User: The target is a PepSY domain-containing protein from Paracoccaceae.

Target sequence: MIAPSALMAQDVPPADSKPLSEILAGIEADLGTDLDHFDEVDWDDDGYYDIEYRTADNREVRVRIDPVTGEAIQR

Starting binder sequence: MVEENIRFAARLARKHLEAVSAGKADSPLPSVRLFKLFYREIKRRGASPAQLARFERLEREFLREFYRRLRRARQ

Predicted complex (target, then binder):
């Protein structure tokens, strides 16, 4: 159900979003020691987190995360 | 919870500082953006003025330490 007054572009994550810390902790848990650090965490006003991280073997990985579900969004 | 988010952001910033020392990162922007997102998150979740002020001090301390480590990594 979409609220009648909802905007298509959002400057901030929706109120029913998972906590940002929970989303990032999920990525940390999935990767374990393969995660070296996050290179970018940004909110895109198209409605998702745009996250880049660097692996222990120095690869950059980019994912888009739905803030409500915490799941990766495919293009 | 506000305190958990503050501690989490501080932990990620420390990992970023380690990457700077290791020569794997050279821009403050990933963490500056992360601090901005976490600031909005804790404010939305009811952070007190004292908690917000403490978070702002964490960001300033991070930036000071970031450039200190970057300088050493480039020597």
């Amino acid at each position: 159900m979409i609220a009648p007054s909802a905007l298509m572009a959002q400057d901030v994550p929706p109120a029913d979003s998972k906590p940002l810390s929970e989303i990032l902790a999920g990525i940390e848990a999935d990767l374990g020691t393969d995660l070296d650090h996050f290179d970018e965490v940004d909110w895109d006003d198209d409605g998702y987190y745009d996250i880049e991280y660097r692996t222990a073997d120095n690869r950059e990985v980019r994912v888009r995360i739905d803030p409500v579900t915490g799941e990766a969004i495919q293009r | 919870m506000v305190e958990e988010n503050i501690r989490f952001a501080a932990r990620l910033a420390r990992k970023h500082l380690e990457a700077v020392s290791a020569g794997k990162a050279d821009s403050p922007l990933p963490s500056v953006r992360l601090f901005k997102l976490f600031y909005r998150e804790i404010k939305r979740r009811g952070a007190s003025p004292a908690q917000l002020a403490r978070f702002e001090r964490l960001e300033r301390e991070f930036l000071r330490e970031f450039y200190r480590r970057l300088r050493r990594a480039r020597q």

Model: All structures and binding changes here are computed by a model, not measured.

User: In the first round, does the binder mutation R44->Y weaken binding?

Model: No, predicted binding is unchanged. R44, on the binder's second helix, only grazes the target's A15. Tyrosine also reaches V12 and P13 in that target loop, but just as lightly, so it seems to trade one marginal contact for another.

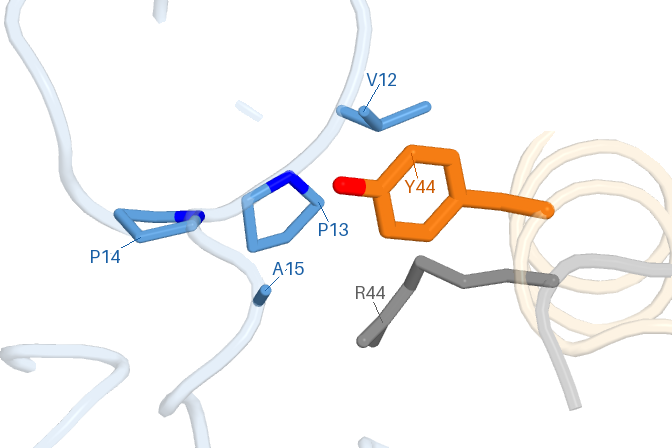
R44->Y near the target's V12, P13 and A15, with the old side chain gray, the new one orange and target residues blue. The close-ups each come from a single predicted structure, whose polar contacts are dashed; the discussion ignores those that don't recur across predictions.

User: If R33->N were made, would binding suffer?

Model: No, it is predicted to hold steady. R33, on the second helix, forms a salt bridge with the target's E40, whereas the shorter, neutral asparagine just brushes the target's V41. That salt bridge appears dispensable.

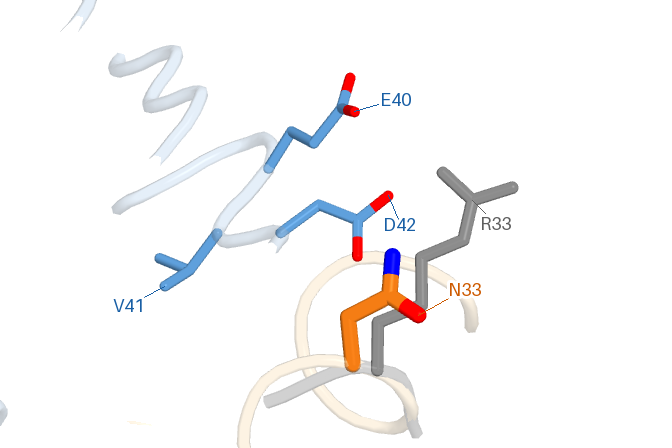
R33->N beside the target's E40, V41 and D42.

User: Does binding get worse or better with R11->M/F38->W/E41->H?

Model: Worse, most likely. In the parent sequence, the best design so far, R11 pairs with the target's E28, F38 rests against the target's L20, S21 and L24, and E41 skims its P19 and L20. The variant cannot be placed reliably on the target, so its contacts are unknown. Tryptophan may be too bulky, but no single mutation can be blamed.

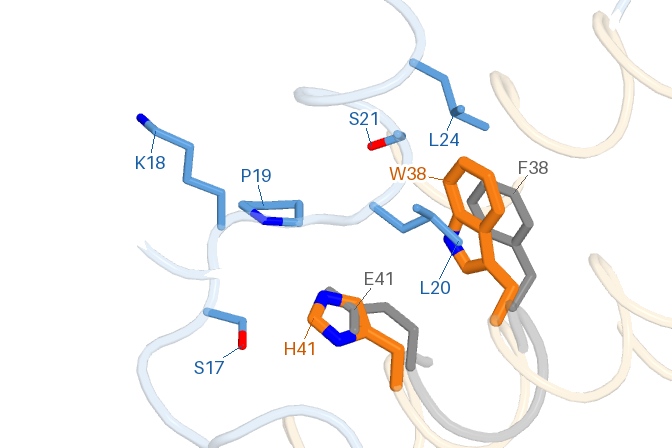
F38->W and E41->H near the target's P19, L20, S21 and L24.

User: In short, what is the expected effect of K15->R?

Model: It is expected to have no effect. K15, on the first helix, lies loosely by the target's E28, L35, D36 and H37. Arginine forms a salt bridge with that E28, leans on L35 and hydrogen-bonds to the target backbone at L35 and D36, while the binder's L12 gains contact with the target's L24. The contacts don't explain why this brings no benefit.

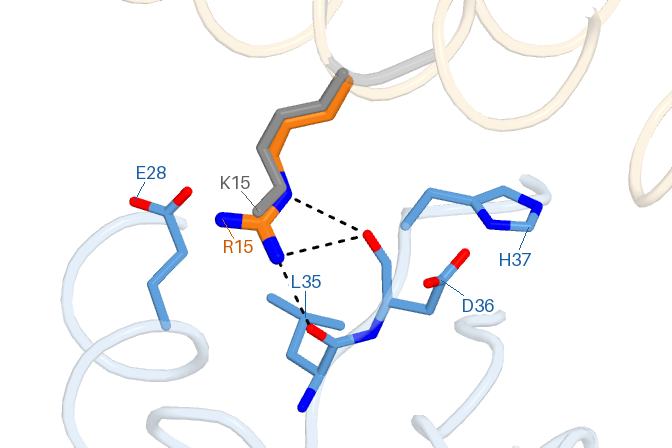
K15->R with the target's E28, L35, D36 and H37.

User: Is R44->I better, worse or the same as the parent sequence?

Model: The same, by prediction. Isoleucine gives up arginine's faint contact with the target's A15 and finds no lasting replacement, again suggesting that this position contributes little.

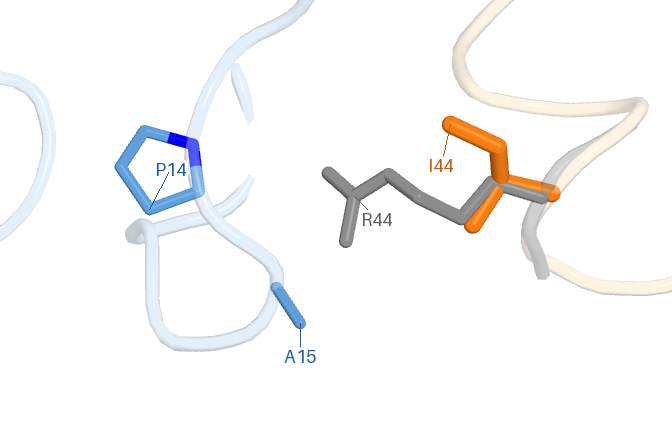
R44->I near the target's P14 and A15.

User: What's R11->H/P30->K/R44->D likely to do to binding?

Model: Likely nothing. Histidine meets the target's E28 with a hydrogen bond instead of a salt bridge. P30, on the second helix, lies against the target's D39, while lysine there forms salt bridges with the target's D39 and E60 but approaches its positive R54. The new aspartate has no stable partner, and the binder's E41 engages the target's L20. Gains and losses may cancel, or each may be small.

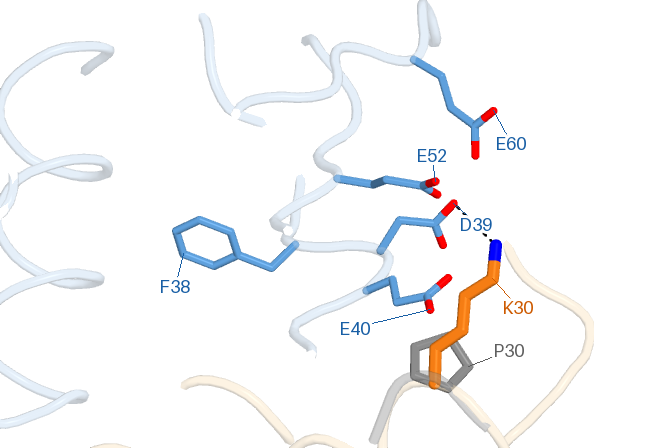
P30->K among the target's D39, E40, E52 and E60.

User: Does R44->L make this a weaker binder?

Model: No, modelled binding is unchanged. Leucine settles against the target's V12, where arginine only skirted its A15. A little hydrophobic contact with this loop apparently adds nothing useful.

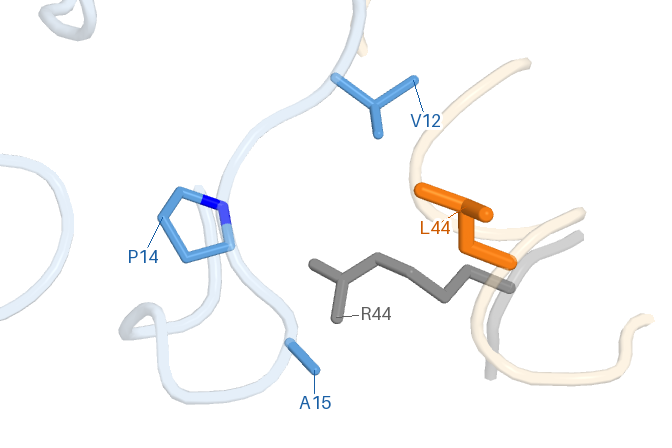
R44->L beside the target's V12, P14 and A15.

User: Would binding suffer with R11->I?

Model: No, it is expected to hold steady. This first-helix position loses its salt bridge to the target's E28, and isoleucine makes no lasting contact. The binder's K15 takes over the pairing, which may compensate, and its L37 and E41 gain contacts with the target's Y49 and L20, respectively.

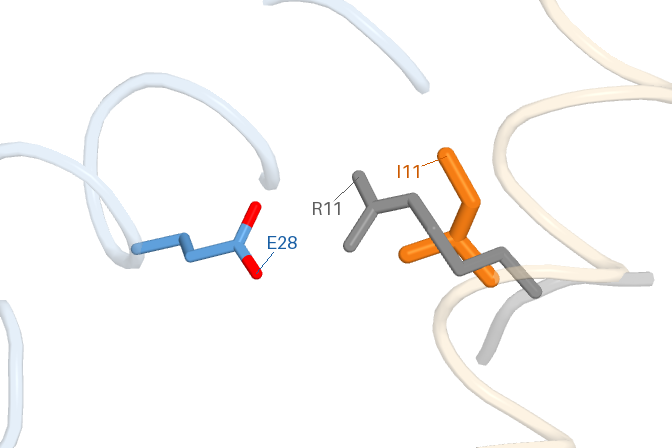
R11->I opposite the target's E28.

User: Is binding worse or better with L12->M?

Model: Most likely neither. Leucine and methionine both reach from the first helix to the target's F38, so either hydrophobic chain seems to suit that ring. The binder's E41 and R45 gain hydrogen bonds to the target backbone at L20 and S17, without evident benefit.

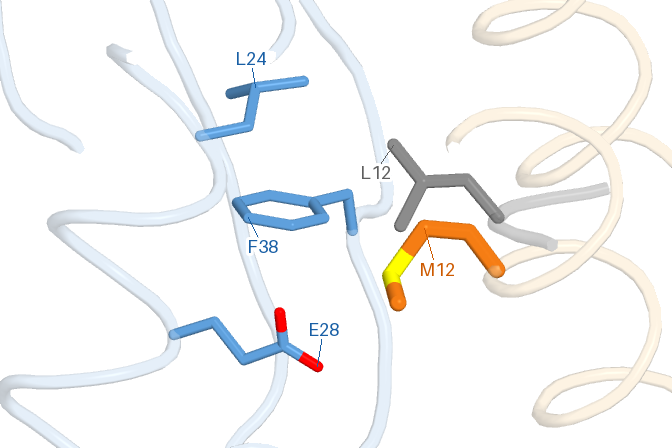
L12->M with the target's L24, E28 and F38.

User: What effect is expected from R45->I?

Model: No effect is expected. R45, on the second helix, lies against the target's P19, and isoleucine lets that contact go, apparently at little cost. The starting design is still the parent sequence.

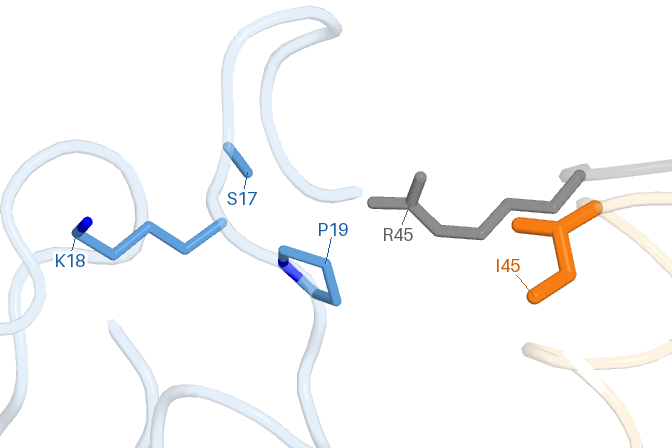
R45->I near the target's S17, K18 and P19.

User: Is F8->H better, worse or the same as the parent sequence?

Model: Far better, in the prediction. F8, on the first helix, sits against S21, L24 and A25 of the target's helix. Histidine keeps those contacts, reaches the target's E28, and hydrogen-bonds to both S21 and E28. The likely advantage is a flat ring that still covers the nonpolar surface while its nitrogens satisfy polar neighbours, which phenylalanine cannot do. This variant becomes the parent sequence.

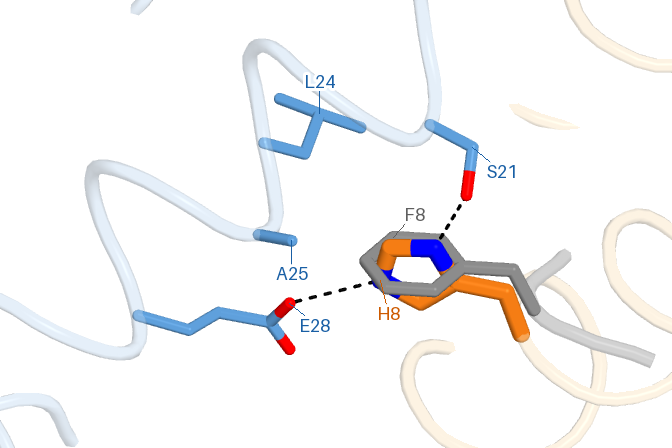
F8->H against the target's S21, L24, A25 and E28.

User: What's P30->R/R33->M/R40->K likely to do?

Model: Likely diminish binding. Arginine at position 30 adds salt bridges to the target's D39, E52 and E60, and methionine touches the target only lightly, as R33 does in this parent. Lysine loses R40's hydrogen bond to the target's D11 backbone and its contact with V12, and the binder's R45 leaves the target's P19. The losses may outweigh the new charge pairs, but these second-helix mutations cannot be judged separately.

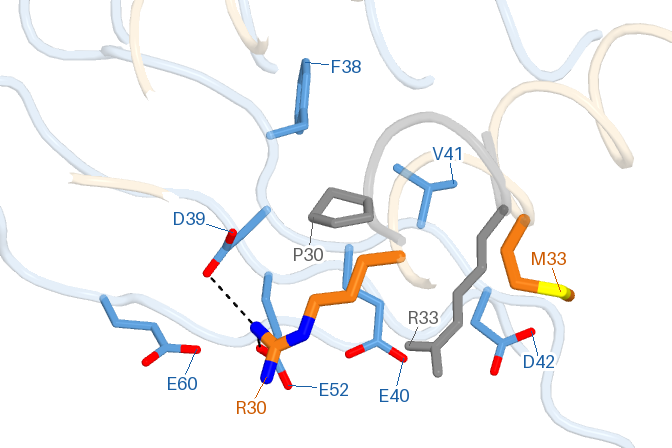
P30->R and R33->M near the target's D39, E40, V41, E52 and E60.

User: Does K24->E make this a weaker binder?

Model: Yes, it is predicted to be far weaker. K24, in a binder loop, forms a salt bridge with the target's D36. Glutamate puts a negative charge beside that aspartate, probably turning attraction into repulsion. The binder's A19 also parts from the target's H37, and its R40 from the target's D11. New hydrogen bonds to the target backbone at L20 and S21 don't appear to compensate.

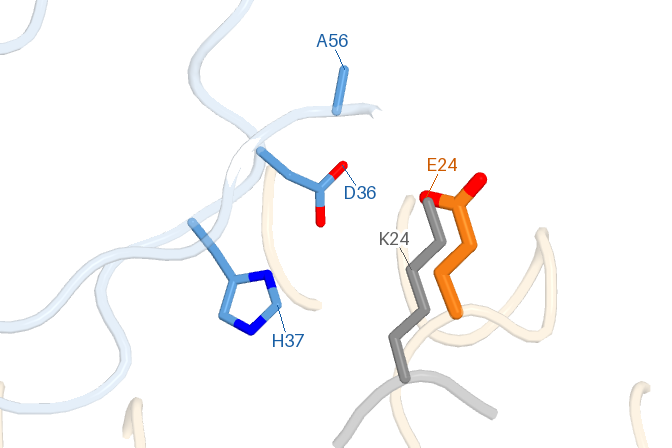
K24->E beside the target's D36 and H37.

User: If K15->N/P30->L/E41->F were made, would binding suffer?

Model: Yes, predicted binding suffers greatly. Of lysine's light contacts, asparagine retains only the target's H37. Leucine spreads beyond proline's footprint, covering the target strand from F38 to V41. Phenylalanine presses on the target's P19, which E41 only grazed. Meanwhile the binder's R45 loses P19, and its H8 no longer lies snugly against the target's E28. This round alone cannot assign the cause.

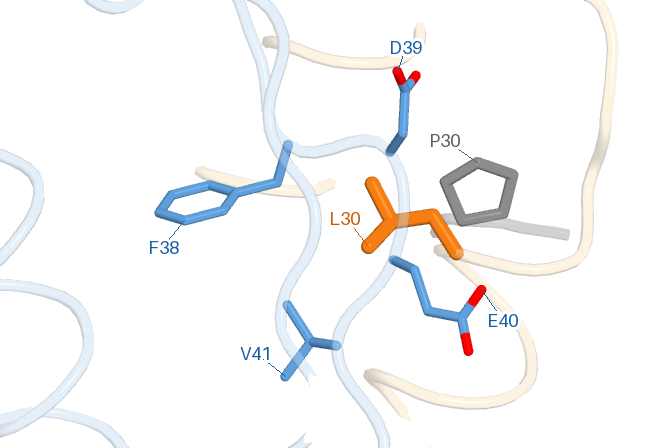
P30->L along the target's F38, D39, E40 and V41.

User: Does binding get worse or better with E41->F alone?

Model: Much worse, most likely. The ring, on the second helix, again meets the target's P19 as the binder's R45 loses it, though the binder's R44 gains the target's V12. This mutation could therefore account for the previous round's drop. R45->I gave up the same P19 contact harmlessly, so a likelier cause is that a bulky ring suits this spot poorly. Unlike glutamate, it also cannot hydrogen-bond to the target's L20 backbone.

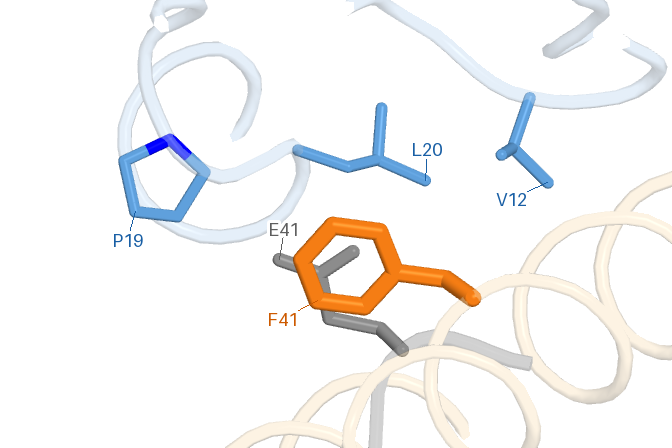
E41->F near the target's V12, P19 and L20.

User: Briefly, what is the expected effect of L12->I?

Model: It is expected to enhance binding. Leucine contacts the target's F38, while isoleucine touches both that ring and the target's L24. Branching nearer the backbone may fit the hydrophobic surface between the target's helix and strand more closely. The mutation joins F8->H in the parent sequence.

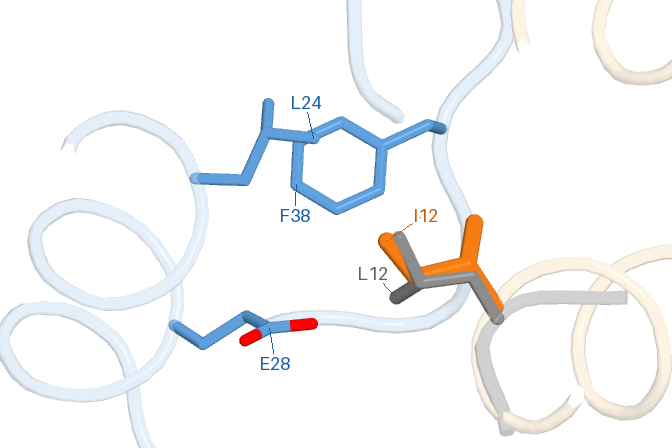
L12->I with the target's L24, E28 and F38.

User: Is I12->L/A19->R/R40->K better, worse or the same as that parent?

Model: Better, as modelled. Restoring leucine keeps the target's F38 but gives up its L24. Arginine, on the first helix, rests against the target's H37 as alanine did, and lysine drops R40's contacts with the target's D11 and V12. Elsewhere, the binder's M1 meets the target's P19, and its N5 and H8 hydrogen-bond to the target's S21 backbone. H8 sits less closely against the target's E28, and the binder's K24 loses its salt bridge.

A19->R is a plausible contributor, since it brings positive charge toward an acidic strand, but it is never tested alone and the contacts don't clearly explain the gain. All three mutations carry forward.

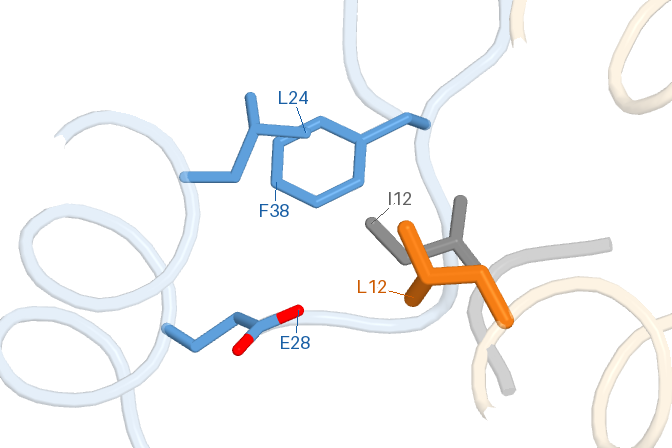
I12->L with the target's L24, E28 and F38.

User: What's R33->Y likely to do to binding?

Model: Likely nothing. Tyrosine stays against the target's E40 but forfeits arginine's salt bridge to it and a hydrogen bond to the target's D39 backbone. As with asparagine earlier, a positive charge seems unnecessary here, and the parent sequence stays.

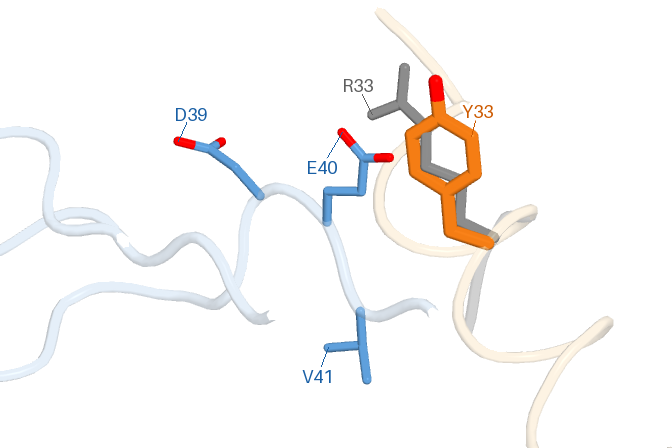
R33->Y beside the target's D39, E40 and V41.

User: Does N5->K weaken binding?

Model: Yes, predicted binding is weaker. N5, on the first helix, hydrogen-bonds to the target's S21 backbone. Lysine finds no stable partner, and the binder sits differently on the target. The short amide may help set the binder's position, so the parent keeps it.

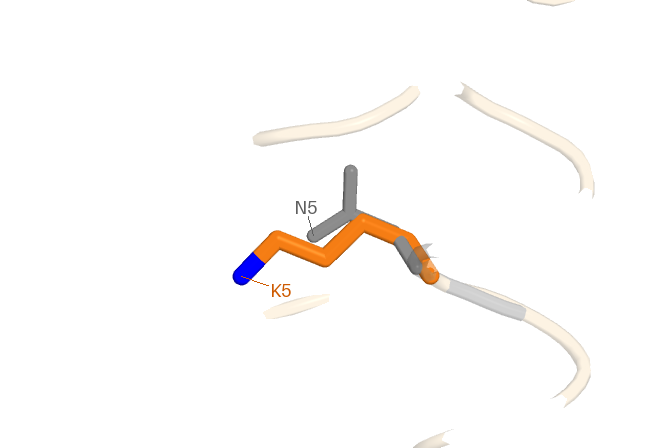
N5->K, with the old binder laid onto the new pose and no target residue near enough to draw.

User: Which design ranks best overall?

Model: The variant from round 17, which is predicted to bind far better than the start. Its net mutations are F8->H/A19->R/R40->K.

Final sequence: MVEENIRHAARLARKHLERVSAGKADSPLPSVRLFKLFYKEIKRRGASPAQLARFERLEREFLREFYRRLRRARQ

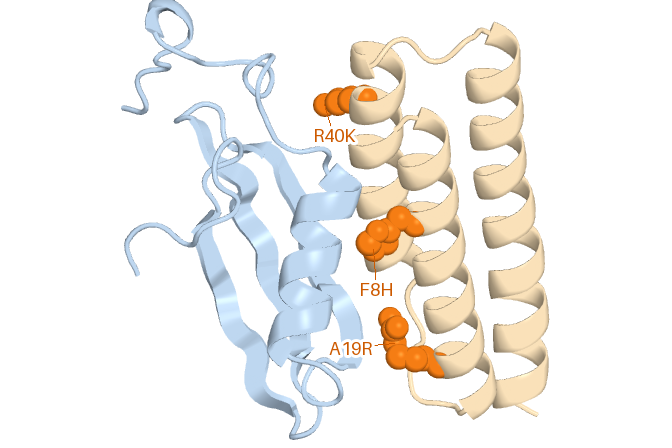
The whole final complex, with the target pale blue, the binder pale orange and side chains that differ from the start as orange spheres.

User: What does this target want from a binder?

Model: The predictions most clearly favor histidine at binder position 8, where it covers the target's helix and hydrogen-bonds to its S21 and E28. Nearby they favor the short, polar N5 and a hydrophobic residue at 12 against the target's F38, with isoleucine ahead of leucine when compared alone. The binder's L34, L37 and F38 form a modelled hydrophobic core over the target's L20, L24 and V41, though none is varied by itself.

Near the target's D36 and H37, the best design has lysine at 24 and arginine at 19, the latter supported only in combination. Binder positions 11, 15, 33, 44 and 45 tolerate the single mutations tried, and extra salt bridges do not reliably help.

Above all, the predictions disfavor a negative charge at binder position 24 and phenylalanine in place of glutamate at 41. They also argue against lysine at 5 and, less certainly, a larger ring at 38.